The target is oxepin-CoA hydrolase / 3-oxo-5,6-dehydrosuberyl-CoA semialdehyde dehydrogenase from Moheibacter.

Target sequence, possibly a single domain: MIDIQNHPVISNLLKKLNPETQPVFGIMTSQHMIEHLILLAKLSNGGIKGQLMRSEETAVKWKQGLIYTDMEFPMGIRVPGQEENTLPELRYENLQKAIEKLENELKIFEEFYKDDKEKSMMHPALGLLNYDEWIVFHSKHFAHHFKQFGLV

Starting minibinder sequence: MTIKELIKEFEKLIKSDFSDDMIELMENLSKKQLEILVKIVKKAKEKGKTPEELRKIIIQYVYMMILNY

All structures and effects described here are computed predictions, and none has been measured in an experiment.

## Round 1: K32N

What happens when K32N shortens a lysine in the binder's helix 3?

The variant ranks worse, so the starting sequence remains the working design. K32 only grazes the target's T86, yet with asparagine the binder has no reliable placement. So light a contact does not explain the loss.

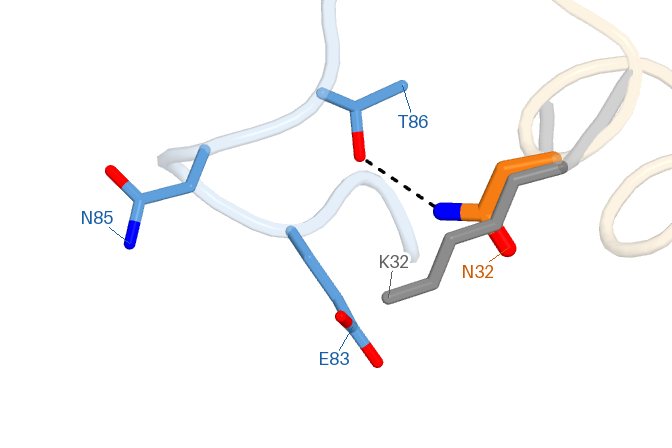
K32N near target E83, N85 and T86, with the old side chain gray, the new one orange and target residues blue. Dashes in these pictures mark polar contacts in a single prediction; the text counts only contacts that most of the models share.

## Round 2: K8Q and M64S

How does K8Q in helix 1 fare alongside M64S in helix 4?

The pair scores below the working design and is dropped. Binder K8 has no stable partner, while M64 lies against the target's hydrophobic M53 and V79. The variant's binding mode is uncertain, and neither edit can be singled out.

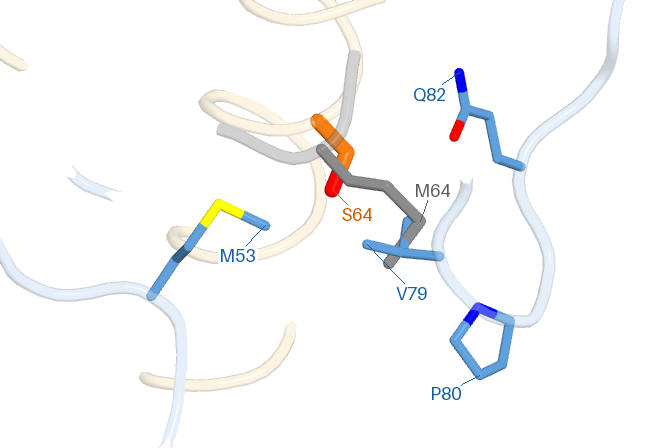
M64S beside target M53, V79, P80 and Q82.

## Round 3: I23V and M64S

What if M64S comes with I23V in helix 2?

Predicted affinity is lower, and the working design stays. Binder I23 makes no lasting target contact, and serine is too short to copy M64's packing against target M53 and V79. Again no dependable pose emerges, though M64S has not been tested alone.

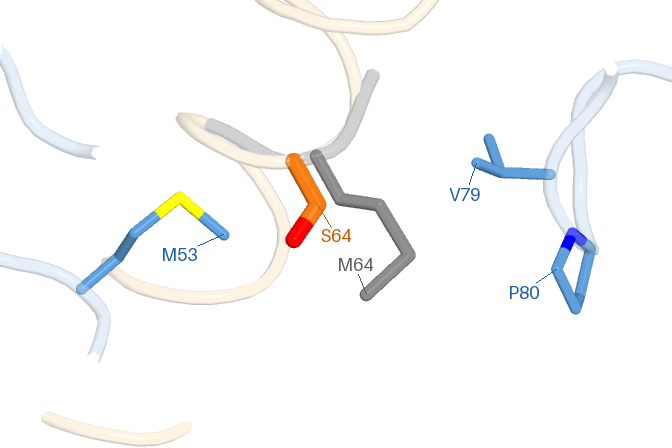
M64S with target M53, V79 and P80.

## Round 4: M64S and Y69Q

And what if M64S is paired with Y69Q at the binder's C-terminus?

This variant ranks far better and becomes the working design. Y69 rests against target F73 and H141, whereas glutamine meets target M28. S64 only skims target M53 and V79, and binder N28 and Q33 lose their contacts with target R91 and T86, respectively.

Since M64S also appears in two losing pairs, a flexible polar end may suit this site better than an aromatic ring. Y69Q is not isolated, however, so the gain belongs to the pair.

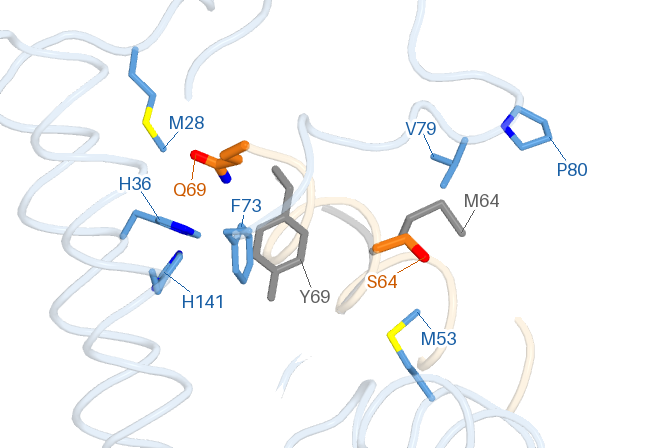
Y69Q and M64S among target M28, H36, M53, F73, V79 and H141.

## Round 5: E24K

What does reversing a charge in helix 2 with E24K do?

The variant is predicted to bind far worse and is discarded. Binder E24 forms a salt bridge with target K42 and leans on target I48. Lysine would put two positive charges side by side, a likely reason that the binder no longer settles convincingly.

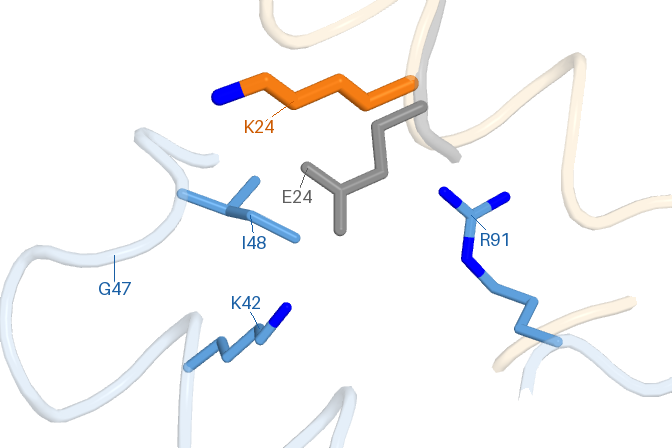
E24K near target K42, G47, I48 and R91.

## Round 6: N28S and I59V

How do two smaller side chains, from N28S in helix 2 and I59V in helix 4, compare?

They score far below the working design, which is kept. Binder N28 sits against target L39, and binder I59 against target Q51. Afterward, serine only brushes target L39, P88 and R91, valine hardly reaches Q51, and binder M65 loses target Q82. Looser packing at either site could contribute.

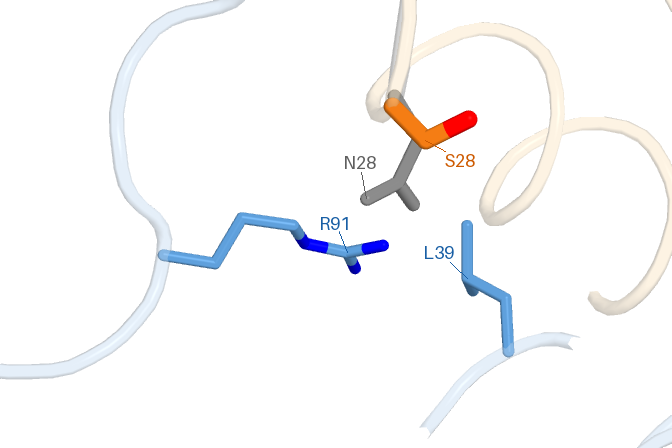
N28S with target L39 and R91.

## Round 7: L25A and K32L

What comes of combining L25A in helix 2 with K32L in helix 3?

The combination is computed to be highly unfavorable and is not kept. In the working design, L25 nestles against target I48 and K32 against target T86. Alanine removes most of a hydrophobic side chain, while leucine brings one to a polar neighbor. Either might explain why the variant has no trustworthy pose.

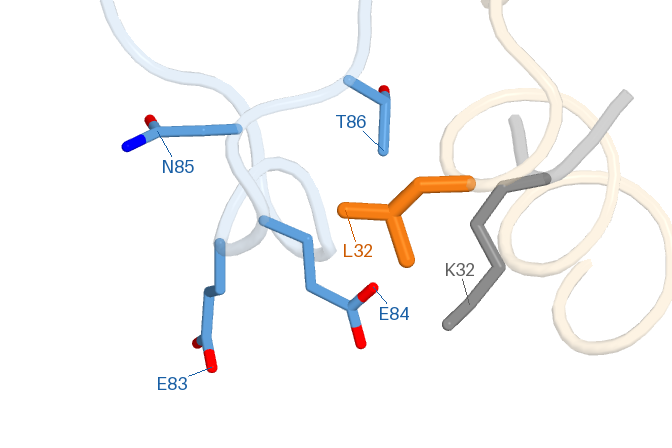
K32L, laid onto the earlier design's pose, near target E83, E84, N85 and T86.

## Round 8: N28S

What does N28S do by itself?

It ranks far worse, so the working design retains asparagine. Packing against target L39 fades to glancing contact with L39 and P88, and a new salt bridge from binder E24 to target R91 does not compensate. In this background, N28S is enough for a large loss without I59V.

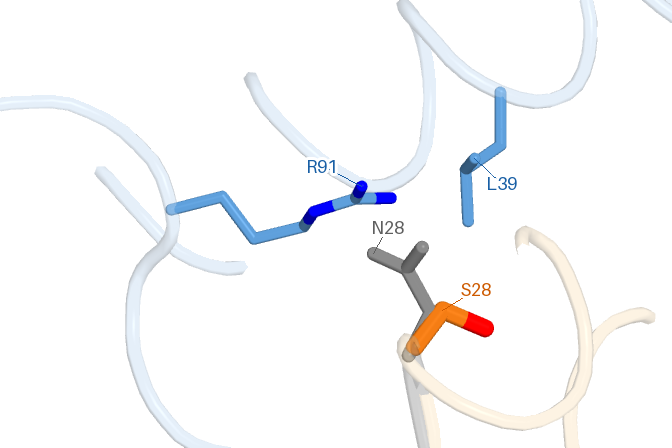
N28S next to target L39 and R91.

## Round 9: Y63E

How does the binder respond to Y63E in helix 4?

Its predicted affinity is much lower, and tyrosine stays. Binder Y63 hydrogen-bonds to the backbone of target Q51 and fits against target Q51, M53 and P124. With glutamate, no clear binding mode remains, plausibly because a charged group cannot replace a broad ring on this partly nonpolar surface.

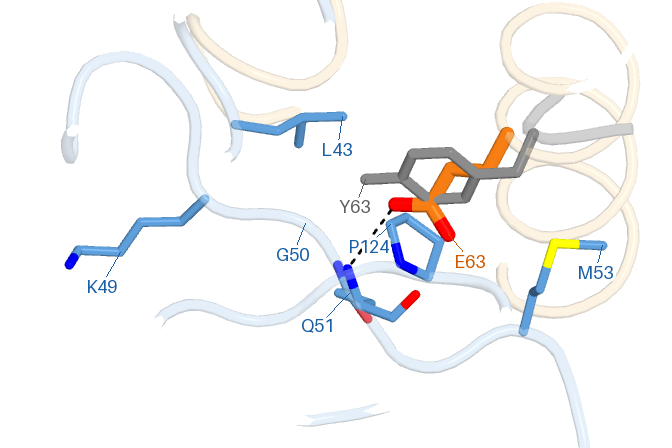
Y63E among target L43, K49, G50, Q51, M53 and P124.

## Round 10: M65K

What follows when M65K puts a positive charge on helix 4?

The edit is computed to be favorable and joins the working design. Methionine lies against target V79 and Q82, whereas lysine just reaches target E84. Attraction to this acidic loop may outweigh the lost packing, although no salt bridge appears.

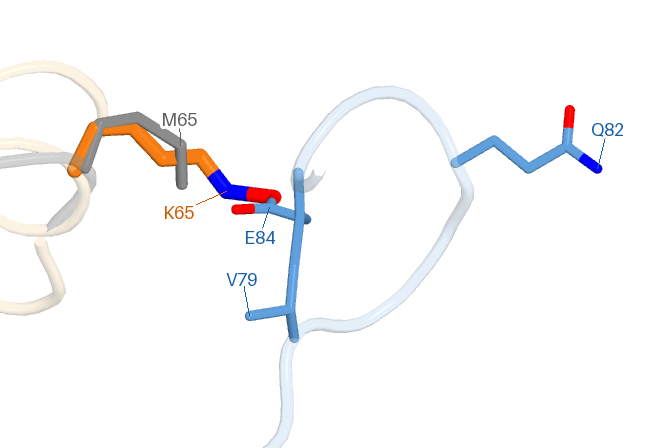
M65K near target V79, Q82 and E84.

## Round 11: Q69E

What is the effect of Q69E on the binder's last residue?

It scores far below the working design and is set aside. Binder Q69 now contacts target M28 and H36. Glutamate has nearly the same shape, yet the binder's placement becomes uncertain, suggesting that this site tolerates an added negative charge poorly.

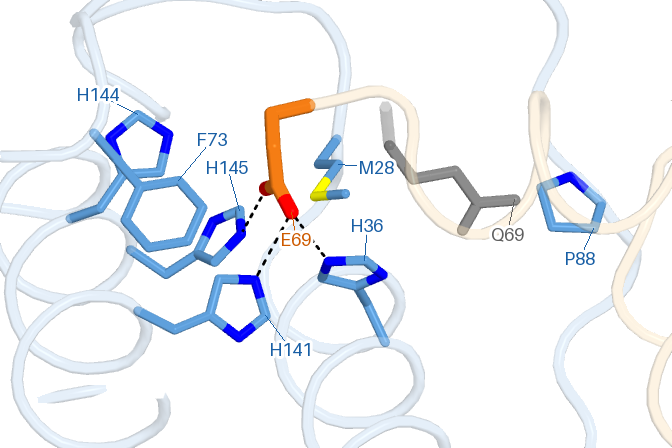
Q69E amid target M28, H36, F73, H141, H144 and H145.

## Round 12: K56R

Where does K56R in helix 4 leave the design?

It ranks about the same, and the working design keeps lysine. Binder K56 has no consistent target partner, while arginine hydrogen-bonds to the backbone of target L52. Meanwhile, binder I66 loses contact with target L39, so the gain and loss may cancel.

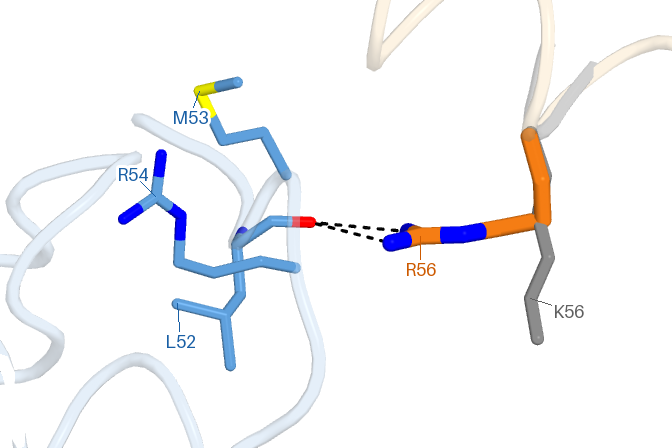
K56R beside target L52, M53 and R54.

## Round 13: L29V and Y63T

How does L29V, in the loop after helix 2, fare with Y63T?

The pair is predicted to bind worse and is not carried forward. Valine, like leucine, only grazes target P88. Threonine retains target M53 and P124 but loses both the packing and the backbone hydrogen bond with target Q51, and binder Q69 parts from target H36. Tyrosine's reach probably matters, though L29V may share the responsibility.

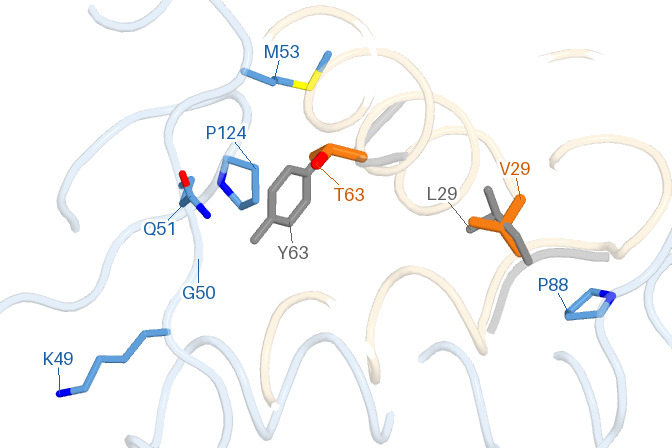
Y63T and L29V with target Q51, M53, P88 and P124.

## Round 14: F10L

What does exchanging an aromatic ring for a branched chain with F10L in helix 1 do?

The variant scores above the working design and replaces it. Neither side chain makes steady contact with the target, so contacts do not explain the gain. Leucine might alter how the binder's own helices fit together.

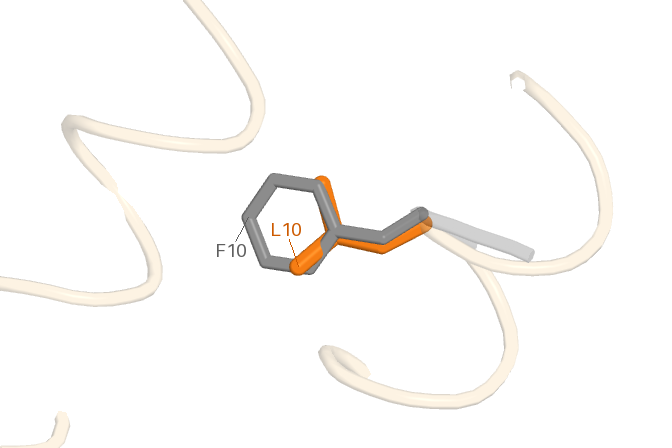
F10L, with no target residue close enough to be drawn.

## Round 15: L25K and Q60I

What happens with L25K in helix 2 and Q60I in helix 4?

Predicted affinity is far lower, and both edits are dropped. Binder L25 covers target I48, while Q60 has only marginal contact with target M53. The variant cannot be placed reliably. A charge facing hydrophobic I48 is a plausible cause, but its effect cannot be separated from that of Q60I.

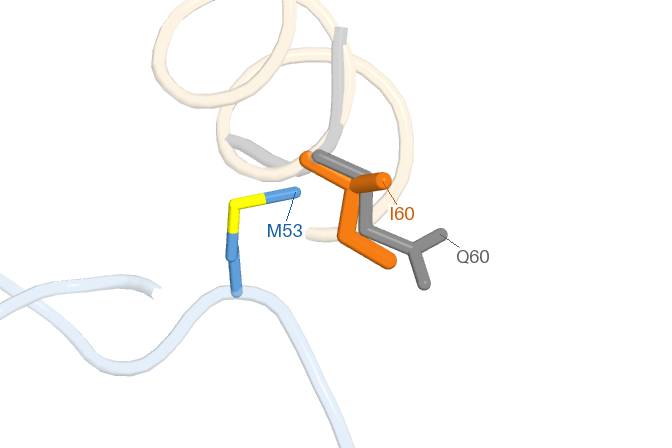
Q60I, laid onto the earlier design's pose, beside target M53.

## Round 16: N28S and L29I

How does N28S behave together with the neighboring L29I?

The pair ranks better and enters the working design. Serine now preserves asparagine's packing against target L39, and isoleucine, like leucine, only skims target P88. Binder I3, E24 and S30 gain contacts with target E89, R91 and L87, respectively, while binder I66 loses L39.

L29I may reshape the binder's loop so that serine fits. However, M65K and F10L have also arrived since round 8, so the reversal shows a dependence on context without identifying its source.

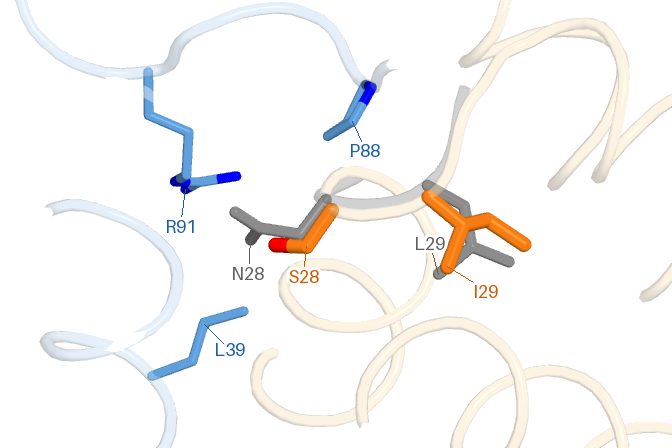
N28S and L29I near target L39, P88 and R91.

## Round 17: S64A

What does removing a hydroxyl with S64A do in helix 4?

Predicted affinity is essentially unchanged, and serine stays. Both residues make only faint contact with target M53, so the hydroxyl seems to matter little. Binder Q69 gains a hydrogen bond to target H36 without an evident benefit.

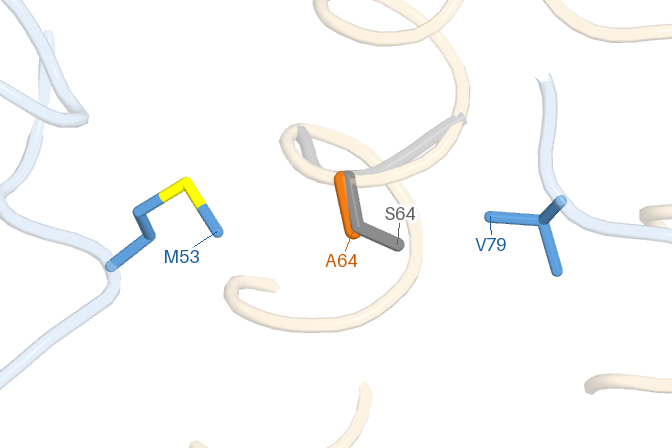
S64A beside target M53 and V79.

## Round 18: L25S

How does the single edit L25S in helix 2 turn out?

It is computed to be strongly unfavorable, so leucine is retained. Serine scarcely reaches target I48, and the binder loses Y63's hydrogen bond to target Q51, along with the packing of E24 and S28 against target R91 and L39. New contacts with target K49, E84 and L39 do not make up for this. Together with rounds 7 and 15, the result suggests that leucine's hydrophobic bulk helps seat the whole binder.

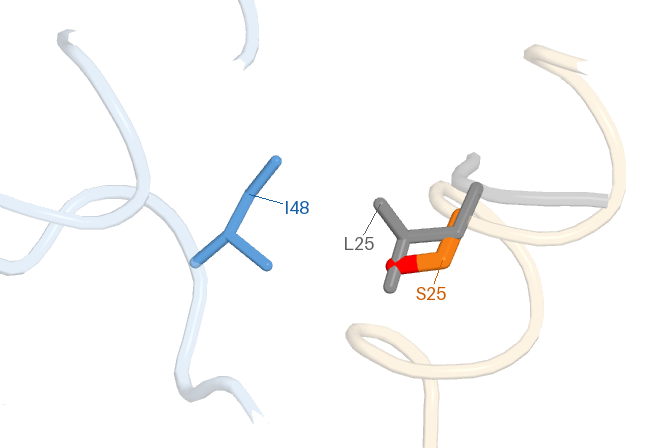
L25S next to target I48.

## Round 19: E24N

What if E24N makes this helix 2 position shorter and neutral?

The variant ranks far worse, leaving the working design as it is. Asparagine hydrogen-bonds to target R91, as binder S28 now does, but gives up the salt bridge to target K42 and the contact with target I48. Binder E27 also loses its salt bridge to R91. As with E24K, the likely lesson is that this position needs its negative charge.

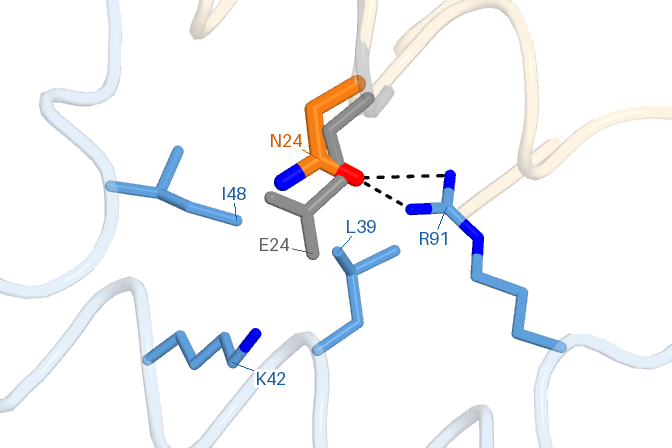
E24N among target L39, K42, I48 and R91.

## What the target wants

The best design overall carries F10L, N28S, L29I, M64S, M65K and Y69Q. It ranks far better than the start, and its interface is predicted with confidence.

Final sequence: MTIKELIKELEKLIKSDFSDDMIELMESISKKQLEILVKIVKKAKEKGKTPEELRKIIIQYVYSKILNQ

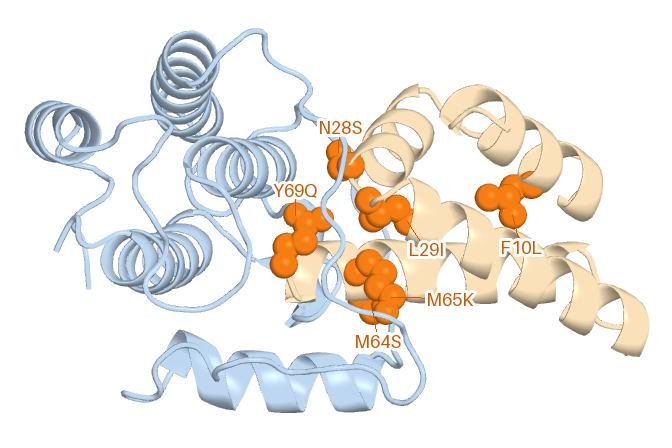
The final complex, with the target pale blue, the binder pale orange and side chains that differ from the start as orange spheres.

On the binder's helix 2, the predictions favor an acidic E24 facing target K42 and a hydrophobic L25 against target I48. On helix 4, they favor the aromatic Y63, which spans target Q51, M53 and P124 and bonds to the Q51 backbone. Other modelled contacts, untested by edits, join binder D21 to the target's K49 backbone, binder E27 to target R91, binder S30 to target T86 and binder L67 to target H123.

Around this core, the predictions favor lysine at binder positions 32 and 65, near the target's polar and acidic loop, and leucine at position 10. They also favor a small residue at 64 combined with neutral glutamine at 69. Serine at 28 is favored only in the later background that includes I29.

The edits to avoid, by these predictions, are those that remove or reverse the charge at binder position 24, put a small or polar residue at 25, take away the ring at 63 or make 69 acidic. An extra hydrogen bond does not by itself mean higher predicted affinity.